The target is a DNA polymerase III chi subunit superfamily protein from Methylocaldum.

Target sequence: MTRIDFYVLPSADAHSRRLMACRLAEKAIKQDLSVFLYTSSEEEERVLDDLLWTFRQGSFVAHERFDASEAQAETPVLIGHRSAPQPAKDVLINLSAEVPPELDRFQRLIELVDQDESVKQAGRRRYRFYSDQGHTVQTHRLD

Starting minibinder sequence: MSEEDEEFIEDLVSLMKAMGYSEAAYEALQNAAEEGDAFHLRNIMYIVRRIMKKATPDQKERLEKILEWLERKRKREKRRERRRR

In silico complex, binder last:
């Protein structure tokens, strides 16, 4: 069963949540874990694609946008918005309002929510869904 | 950073441009290569391997030399890290 961790940010803006996703992706690949970043749209994919190059001075996180026609099994970080890669990565980081596709193929799902009311409401719906499915769910409040 | 290091970095940046990487990507590479720690070198090596899959024979020869250079830097960095412990 996939382990699920919700991170509740003190901010209410999408940019802060995206920065946290980049930091978590960097942390994971430093531990030799691969990452799939699940976003809400092609536009958000492009934002994250650029942000992963620049989010921290001195960062260099090898990443690509997911493309099912490409061989990307060795790519440390993939970014997508409609479907999940095959084979799955080690960690799924969810920035969307939706339950990510094929989440059971991942060892760990990281959910990022913040203080924006619509993000919180969507996050609560996903939390209930995961709990009803029998997943182990932990919540971490960040200061 | 040695003049050899600068030449290899410039060649890799040229190859990244040819493969369609953005300015943000190759500026990040230049900064990462200047820092030269094990994490950055590992990620740069992944980029080299990705480029190599789509490279022409002449570009592959250049990339192989770049990969050898990166491996030498990685070995030096591992020795430096052991001495600090």
């Amino acid at each position: 069963m996939t382990r699920i961790d919700f991170y509740v940010l003190p901010s209410a803006d999408a940019h802060s949540r995206r920065l946290m996703a980049c930091r978590l992706a960097e942390k994971a690949i430093k531990q030799d874990l691969s990452v799939f970043l699940y976003t809400s749209s092609e536009e958000e994919e492009r934002v994250l694609d650029d942000l992963l190059w620049t989010f921290r001075q001195g960062s260099f996180v090898a990443h690509e946008r997911f493309d099912a026609s490409e061989a990307q099994a060795e790519t440390p970080v993939l970014i997508g918005h409609r479907s999940a890669p095959q084979p799955a990565k080690d960690v799924l980081i969810n920035l969307s309002a939706e339950v990510p596709p094929e989440l059971d193929r991942f060892q760990r799902l990281i959910e990022l929510v913040d203080q924006d009311e619509s993000v919180k409401q969507a996050g609560r719906r996903r939390y209930r869904f995961y709990s009803d499915q029998g997943h182990t769910v932990q919540t971490h409040r960040l200061d | 950073m040695s003049e050899e290091d600068e030449e290899f970095i410039e060649d890799l940046v040229s190859l990244m441009k040819a493969m369609g990487y953005s300015e943000a990507a190759y500026e990040a590479l230049q900064n990462a290569a200047e820092e030269g720690d094990a994490f950055h070198l590992r990620n740069i090596m992944y980029i080299v391997r990705r480029i190599m899959k789509k490279a022409t024979p002449d570009q592959k020869e250049r990339l192989e030399k770049i990969l050898e250079w990166l491996e030498r830097k990685r070995k030096r960095e591992k020795r430096r890290e052991r001495r600090r412990r």

All structures and outcomes below are computational predictions, and none has been confirmed by experiment.

## Mutant 1: N43K

Binder Asn43, on helix 3, rests against target Phe60 and Ala62 and hydrogen bonds to the Ala62 backbone. The predicted verdict on N43K is greatly reduced binding, so the starting design remains the current lead. The mutant cannot be placed reliably on the target, leaving its contacts unknown. A charged amine is probably a poor substitute for a neutral amide among these nonpolar side chains.

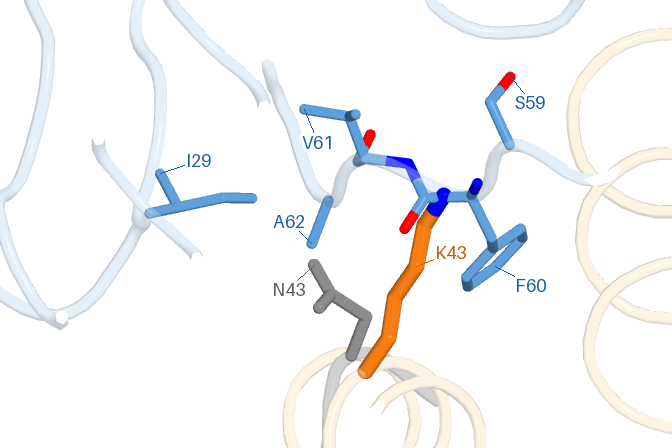
N43K laid onto the earlier design's pose, with the old side chain gray, the new one orange, and target residues including Phe60 and Ala62 blue. Only one of the repeated predictions is pictured each time, with dashes for its possible hydrogen bonds; a bond that most other predictions lack is treated as absent in the text.

## Mutant 2: K53R

Binder Lys53, on helix 3, has no stable contact with the target. Upon K53R, the complex is predicted to form about as readily as with the current lead, and the edit is dropped. Arg53 touches target Ala71 and hydrogen bonds to its backbone, but binder Arg50 loses its own bond there, suggesting an exchange with no net gain.

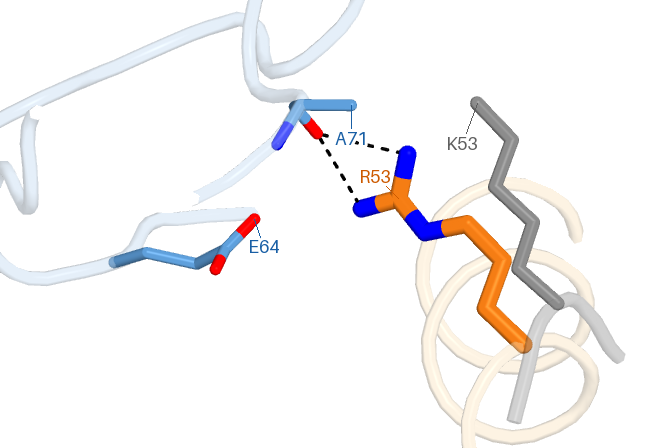
K53R beside target Glu64 and Ala71.

## Mutant 3: L29M and R50K

Binder Leu29, on helix 2, contacts target Phe60. Binder Arg50, on helix 3, lies against target Glu64, forms a salt bridge with it and hydrogen bonds to the Ala71 backbone. Against the target, the L29M/R50K variant is predicted to perform on par with the current lead and is not retained. Both new residues reproduce the old contacts, as might be expected when hydrophobicity at 29 and positive charge at 50 are conserved.

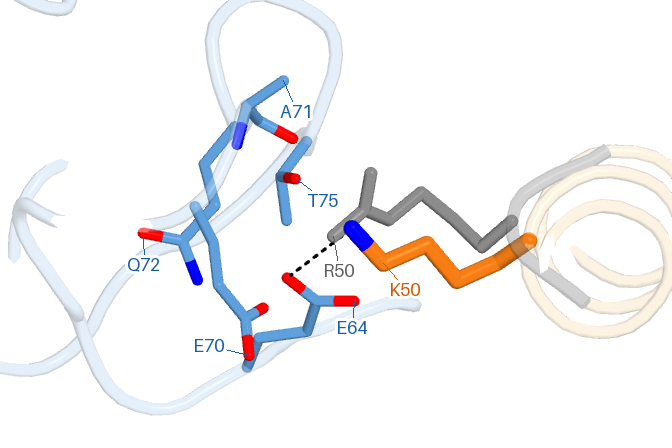
R50K near target Glu64, Glu70 and Ala71.

## Mutant 4: R42N and R50H

On binder helix 3, Arg42 forms a salt bridge with target Asp32 and bonds to the target Ile29 backbone, while Arg50 engages target Glu64 and Ala71. The computed verdict on R42N with R50H is reduced binding, and both edits are discarded. Asn42 has no lasting contact. His50 touches and hydrogen bonds to Glu64 but lacks the salt bridge and the Ala71 bond. Removing long, positive side chains opposite acidic residues likely explains the loss, though neither edit is isolated.

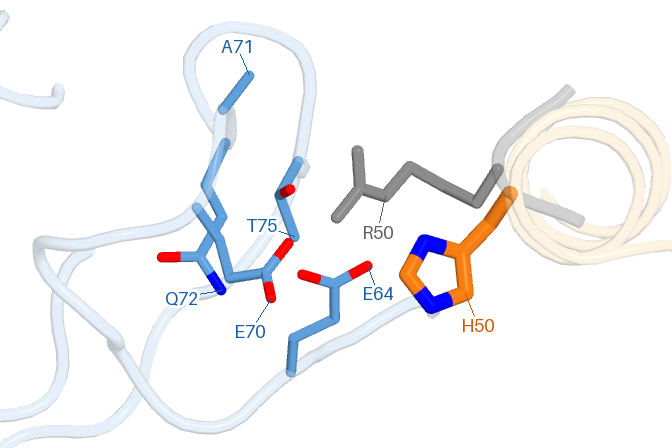
R50H near target Glu64, Glu70 and Ala71.

## Mutant 5: A28L

Binder Ala28, on helix 2, sets its methyl group against target Phe60. Upon A28L, the modelled complex forms far less readily, and the current lead stands. No dependable binding arrangement emerges. A plausible reading is that the helix approaches the target too closely here to accommodate leucine.

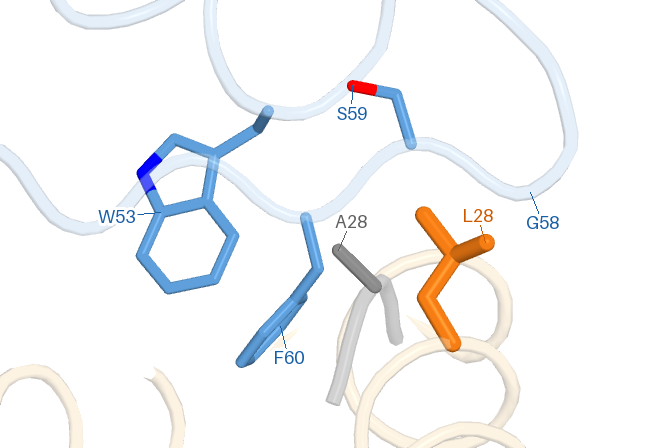
A28L with target Trp53, Gly58, Ser59 and Phe60.

## Mutant 6: H40N

Binder His40, on helix 3, hydrogen bonds to the backbone of Gly58 in a target loop. The H40N variant is predicted to perform better against the target than the current lead and takes its place. Asn40 makes the same bond, so the contacts do not explain the gain. The smaller amide may simply fit beside the loop more easily than a ring.

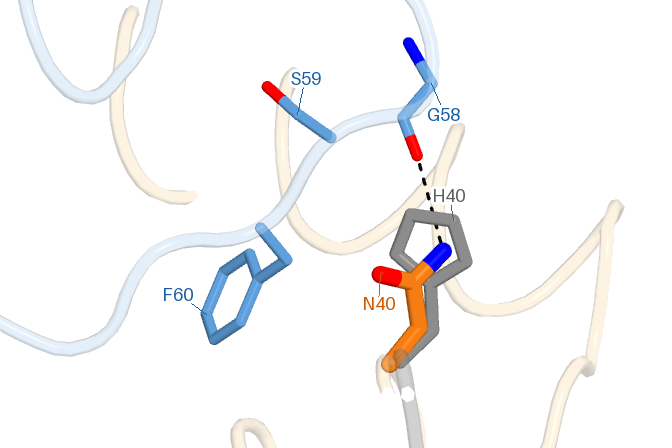
H40N beside target Gly58, Ser59 and Phe60.

## Mutant 7: I47V and K54L

On binder helix 3, Ile47 contacts target Phe60 and Ala62, and Lys54 forms a salt bridge with target Glu70. The predicted verdict on I47V with K54L is essentially unchanged binding, so neither is kept. Val47 reaches only Phe60, and Leu54 has no stable partner. Binder Asn40 gains contact with target Ser59, while binder Asn43 loses its bond to Ala62. The Lys54 salt bridge appears dispensable in this combination.

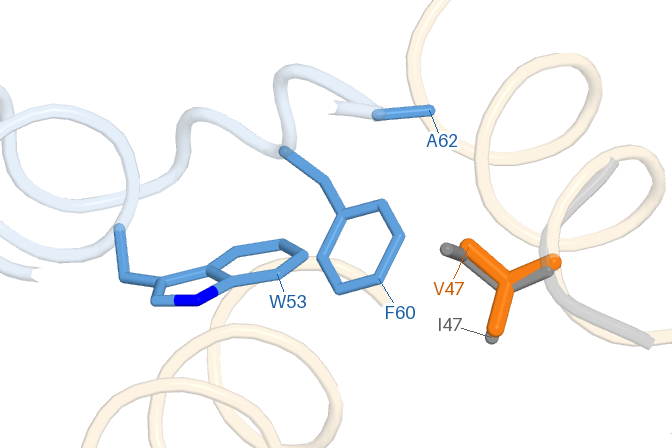
I47V with target Trp53, Phe60 and Ala62.

## Mutant 8: I44M

Binder Ile44, on helix 3, belongs to the nonpolar cluster around target Phe60. Upon I44M, the complex is expected to form about as readily, and the current lead keeps isoleucine. Met44 also lies against the ring, suggesting that either a branched or a flexible hydrophobic side chain can serve.

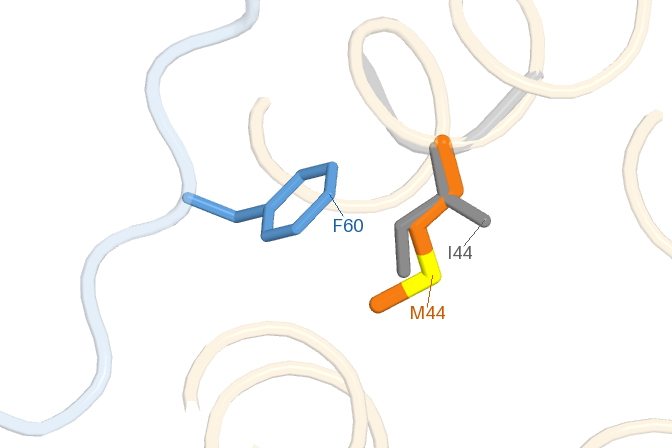
I44M beside target Phe60.

## Mutant 9: Y21T and A28L

Binder Tyr21, in a loop, leans on target Trp53, and in the current lead binder Ala28 touches both Trp53 and Phe60. Against the target, the Y21T/A28L variant is predicted to perform far worse and is rejected. Its position on the target is too uncertain to assign contacts. Because A28L alone causes a similar collapse, crowding at 28 could account for the result, and the effect of Y21T remains unknown.

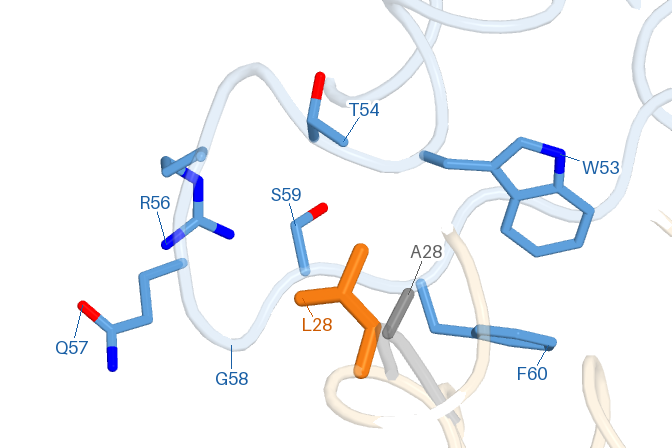
A28L with target Trp53, Thr54 and the stretch from Arg56 to Phe60.

## Mutant 10: A24L and F39Y

Binder Ala24, on helix 2, touches target Trp53, while binder Phe39, on helix 3, covers Ile29 and Lys30 of a target helix. The computed verdict on A24L with F39Y is no appreciable change in binding, and neither advances. Leu24 spans target Asp50, Trp53 and Thr54. Tyr39 preserves the ring's contacts and adds a hydrogen bond to the target Phe60 backbone. Binder Tyr21, however, leaves Trp53, which may offset these additions.

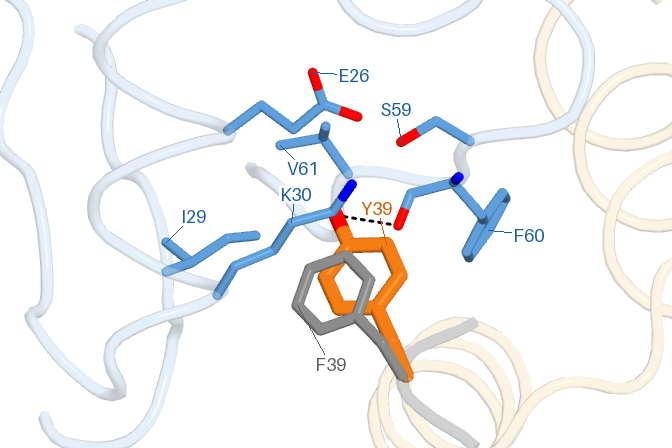
F39Y among target residues including Ile29, Lys30 and Phe60.

## Mutant 11: I47T

Binder Ile47 lies across target Phe60 and Ala62. Upon I47T, which introduces a smaller and more polar residue, the modelled complex forms about as readily, and the current lead is unchanged. Like valine, Thr47 keeps Phe60 and gives up Ala62. A short beta-branched side chain therefore seems sufficient here.

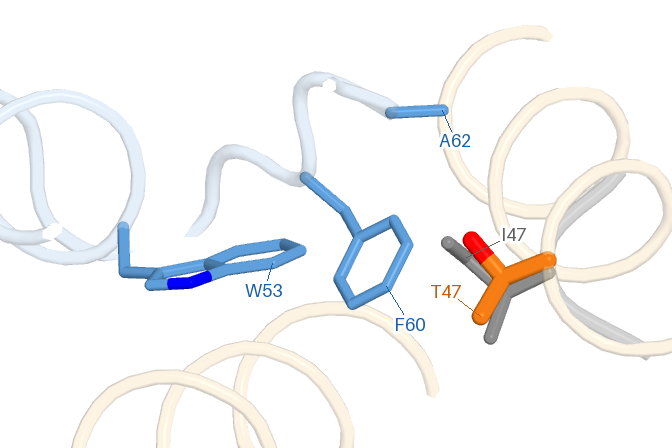
I47T with target Trp53, Phe60 and Ala62.

## Mutant 12: R42K and I47T

Binder Arg42 engages target Asp32 and the Ile29 backbone, and binder Ile47 meets target Phe60 and Ala62. The R42K/I47T variant is predicted to perform about level with the current lead and is set aside. Lys42 holds the salt bridge without the backbone bond, Thr47 touches only Phe60, and binder Asn40 picks up target Ser59. Positive charge may be enough to stand in for arginine at 42.

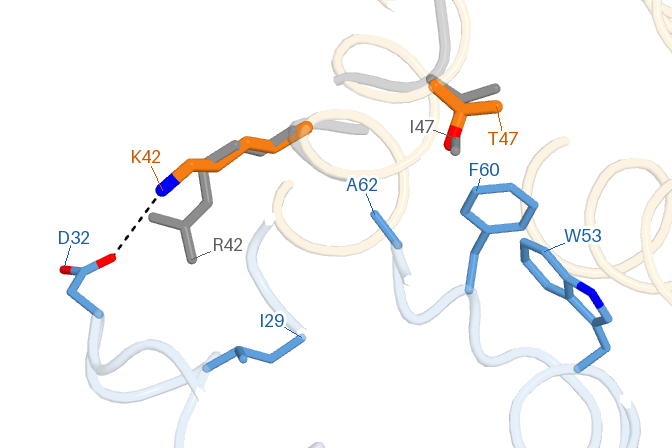
R42K and I47T with target Ile29, Asp32, Trp53, Phe60 and Ala62.

## Mutant 13: A24G and Y46E

Binder Ala24 contacts target Trp53. Binder Tyr46, on helix 3, lies against target Ala62, Glu74, Thr75 and Pro76 and hydrogen bonds to Thr75. The predicted verdict on A24G with Y46E is roughly unchanged binding, and neither is adopted. Gly24 only grazes target Trp53 and Thr54, Glu46 retains just Pro76, and binder Ile47 gains Trp53. The broad footprint of tyrosine apparently contributes little, unless the new Ile47 contact compensates.

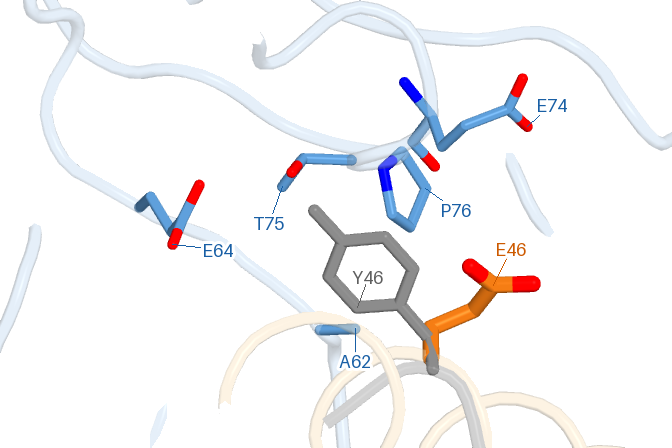
Y46E near target Ala62, Glu74, Thr75 and Pro76.

## Mutant 14: L29F and I47T

Binder Leu29 and Ile47 both touch target Phe60, and Ile47 also meets Ala62. Upon L29F with I47T, the complex is predicted to form less readily, so the pair is discarded. Both new residues contact Phe60, but the surrounding interface shifts. Binder Ala28 leaves that ring as Asn40 meets it, binder Tyr46 bonds to the target Thr75 backbone, and binder Arg50 loses its packing against target Glu64 and a salt bridge to Glu70. Since I47T alone is neutral, the bulk of Phe29 is the likelier cause.

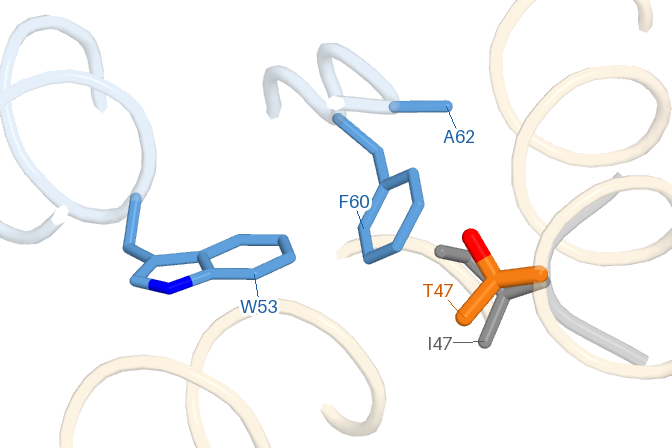
I47T beside target Trp53, Phe60 and Ala62.

## Mutant 15: L29Y and F39I

Binder Leu29 contacts target Phe60, and binder Phe39 covers target Ile29 and Lys30. Against the target, the L29Y/F39I variant is computed to perform worse than the current lead and is not kept. Tyr29 still meets Phe60, but Ile39 reaches only Lys30. Binder Asn43 switches its backbone bond from target Ala62 to Phe60, binder Asn40 gains Phe60, and binder Tyr21 loses target Trp53. A ring at binder position 29 may again displace its neighbors, although F39I could also contribute.

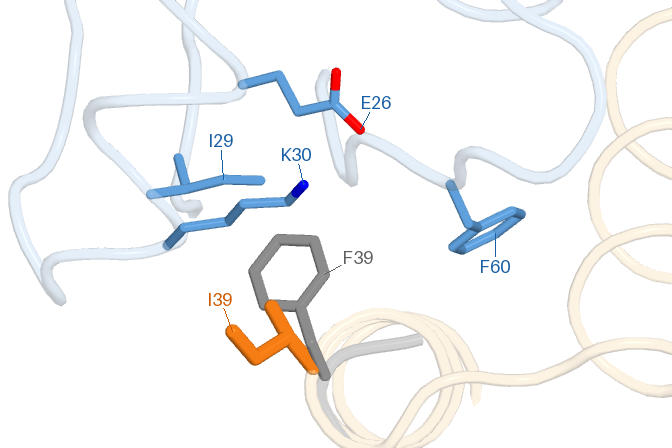
F39I with target Glu26, Ile29, Lys30 and Phe60.

## Mutant 16: N43Q and Y46F

Binder Asn43 contacts target Phe60 and Ala62 and bonds to the Ala62 backbone. Binder Tyr46 covers target Ala62 and Glu74 through Pro76, with a hydrogen bond to Thr75. The predicted verdict on N43Q with Y46F is improved binding, and both join H40N in the current lead. Gln43 preserves the asparagine's contacts, and Phe46 keeps the packing without the hydrogen bond. No new contact accounts for the gain. A longer amide might reach the backbone more comfortably, or losing the hydroxyl might ease burial, but the effects cannot be separated.

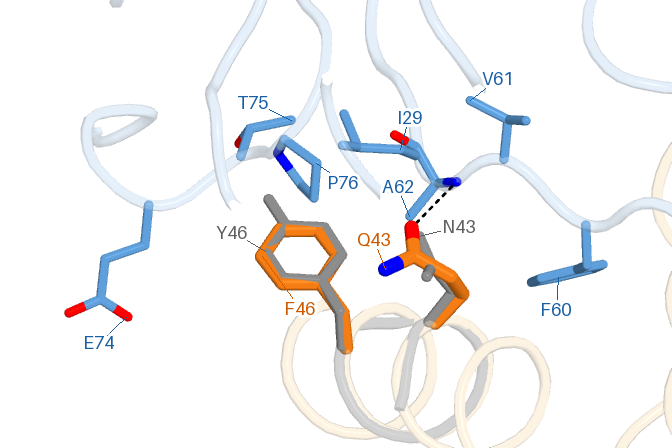
N43Q and Y46F with target Phe60, Ala62, Glu74, Thr75 and Pro76.

## Mutant 17: E35V and F46I

Binder Glu35, on helix 2, only brushes target Gln57 and Gly58, while binder Phe46 covers target Ala62 and Glu74 through Pro76. Upon E35V with F46I, the modelled complex forms more readily, and both edits enter the current lead. Val35 settles against Gly58, and Ile46 retains Ala62 and Pro76. Binder Arg50 now lies against Glu74, forms a salt bridge with it and hydrogen bonds to Thr75. Valine may suit the loop better than a carboxylate, and isoleucine may make room for Arg50, but neither edit is tested alone.

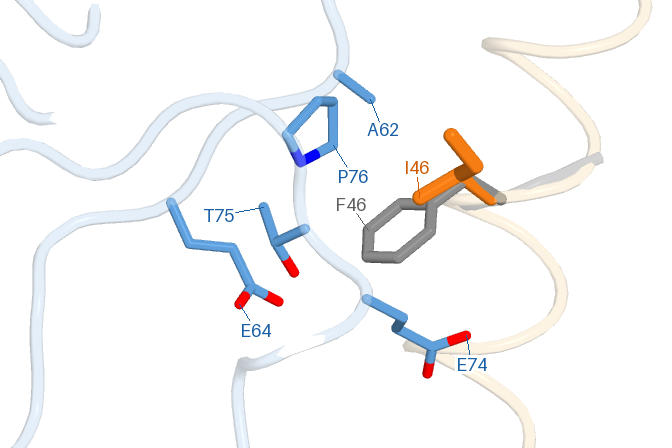
F46I near target Ala62, Glu74, Thr75 and Pro76.

## Final design

The best design overall is mutant 17, which carries E35V, H40N, N43Q and Y46I relative to the starting design and is predicted to bind far better.

Final sequence: MSEEDEEFIEDLVSLMKAMGYSEAAYEALQNAAEVGDAFNLRQIMIIVRRIMKKATPDQKERLEKILEWLERKRKREKRRERRRR

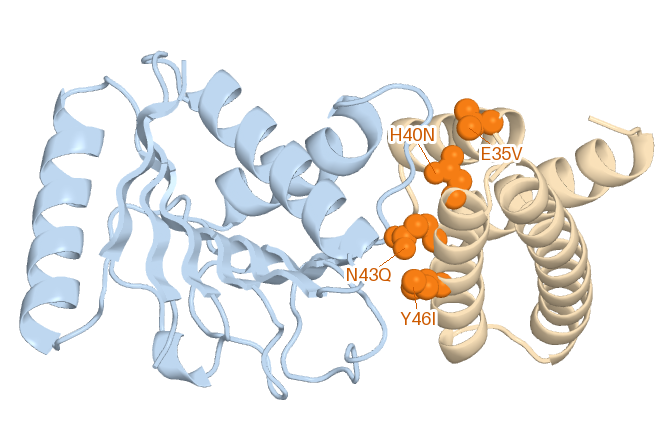
The final complex, with the target pale blue, the binder pale orange, and side chains that differ from the start as orange spheres.

## What the predictions favor

The predictions favor a nonpolar surface fitted around target Trp53 and Phe60. Binder Tyr21, Ala24 and Ala25 meet Trp53, binder Leu29, Ala32 and Ile44 meet Phe60, and binder Ala28 and Ile47 touch both. Among the residues tried, alanine suits position 28, and leucine or methionine suits 29. Positions 24, 44 and 47 are more permissive, and an aromatic residue at 39 maintains contact with target Ile29 and Lys30.

Neutral amides are favored opposite the target's loop backbone, with binder Asn40 bonding to Gly58 and binder Gln43 to Ala62, flanked by compact hydrophobic residues at 35 and 46. Positive side chains complement target Glu64, Glu70 and Glu74, chiefly binder Arg50, supported by Arg49, Lys53 and the apparently replaceable Lys54. Binder Arg42 has no steady contact in the final complex.

The predictions argue most strongly against leucine at 28 and lysine at 43. With less certainty, because the evidence comes from paired edits, they also disfavor aromatic rings at 29 and removing the positive charges at 42 and 50 together.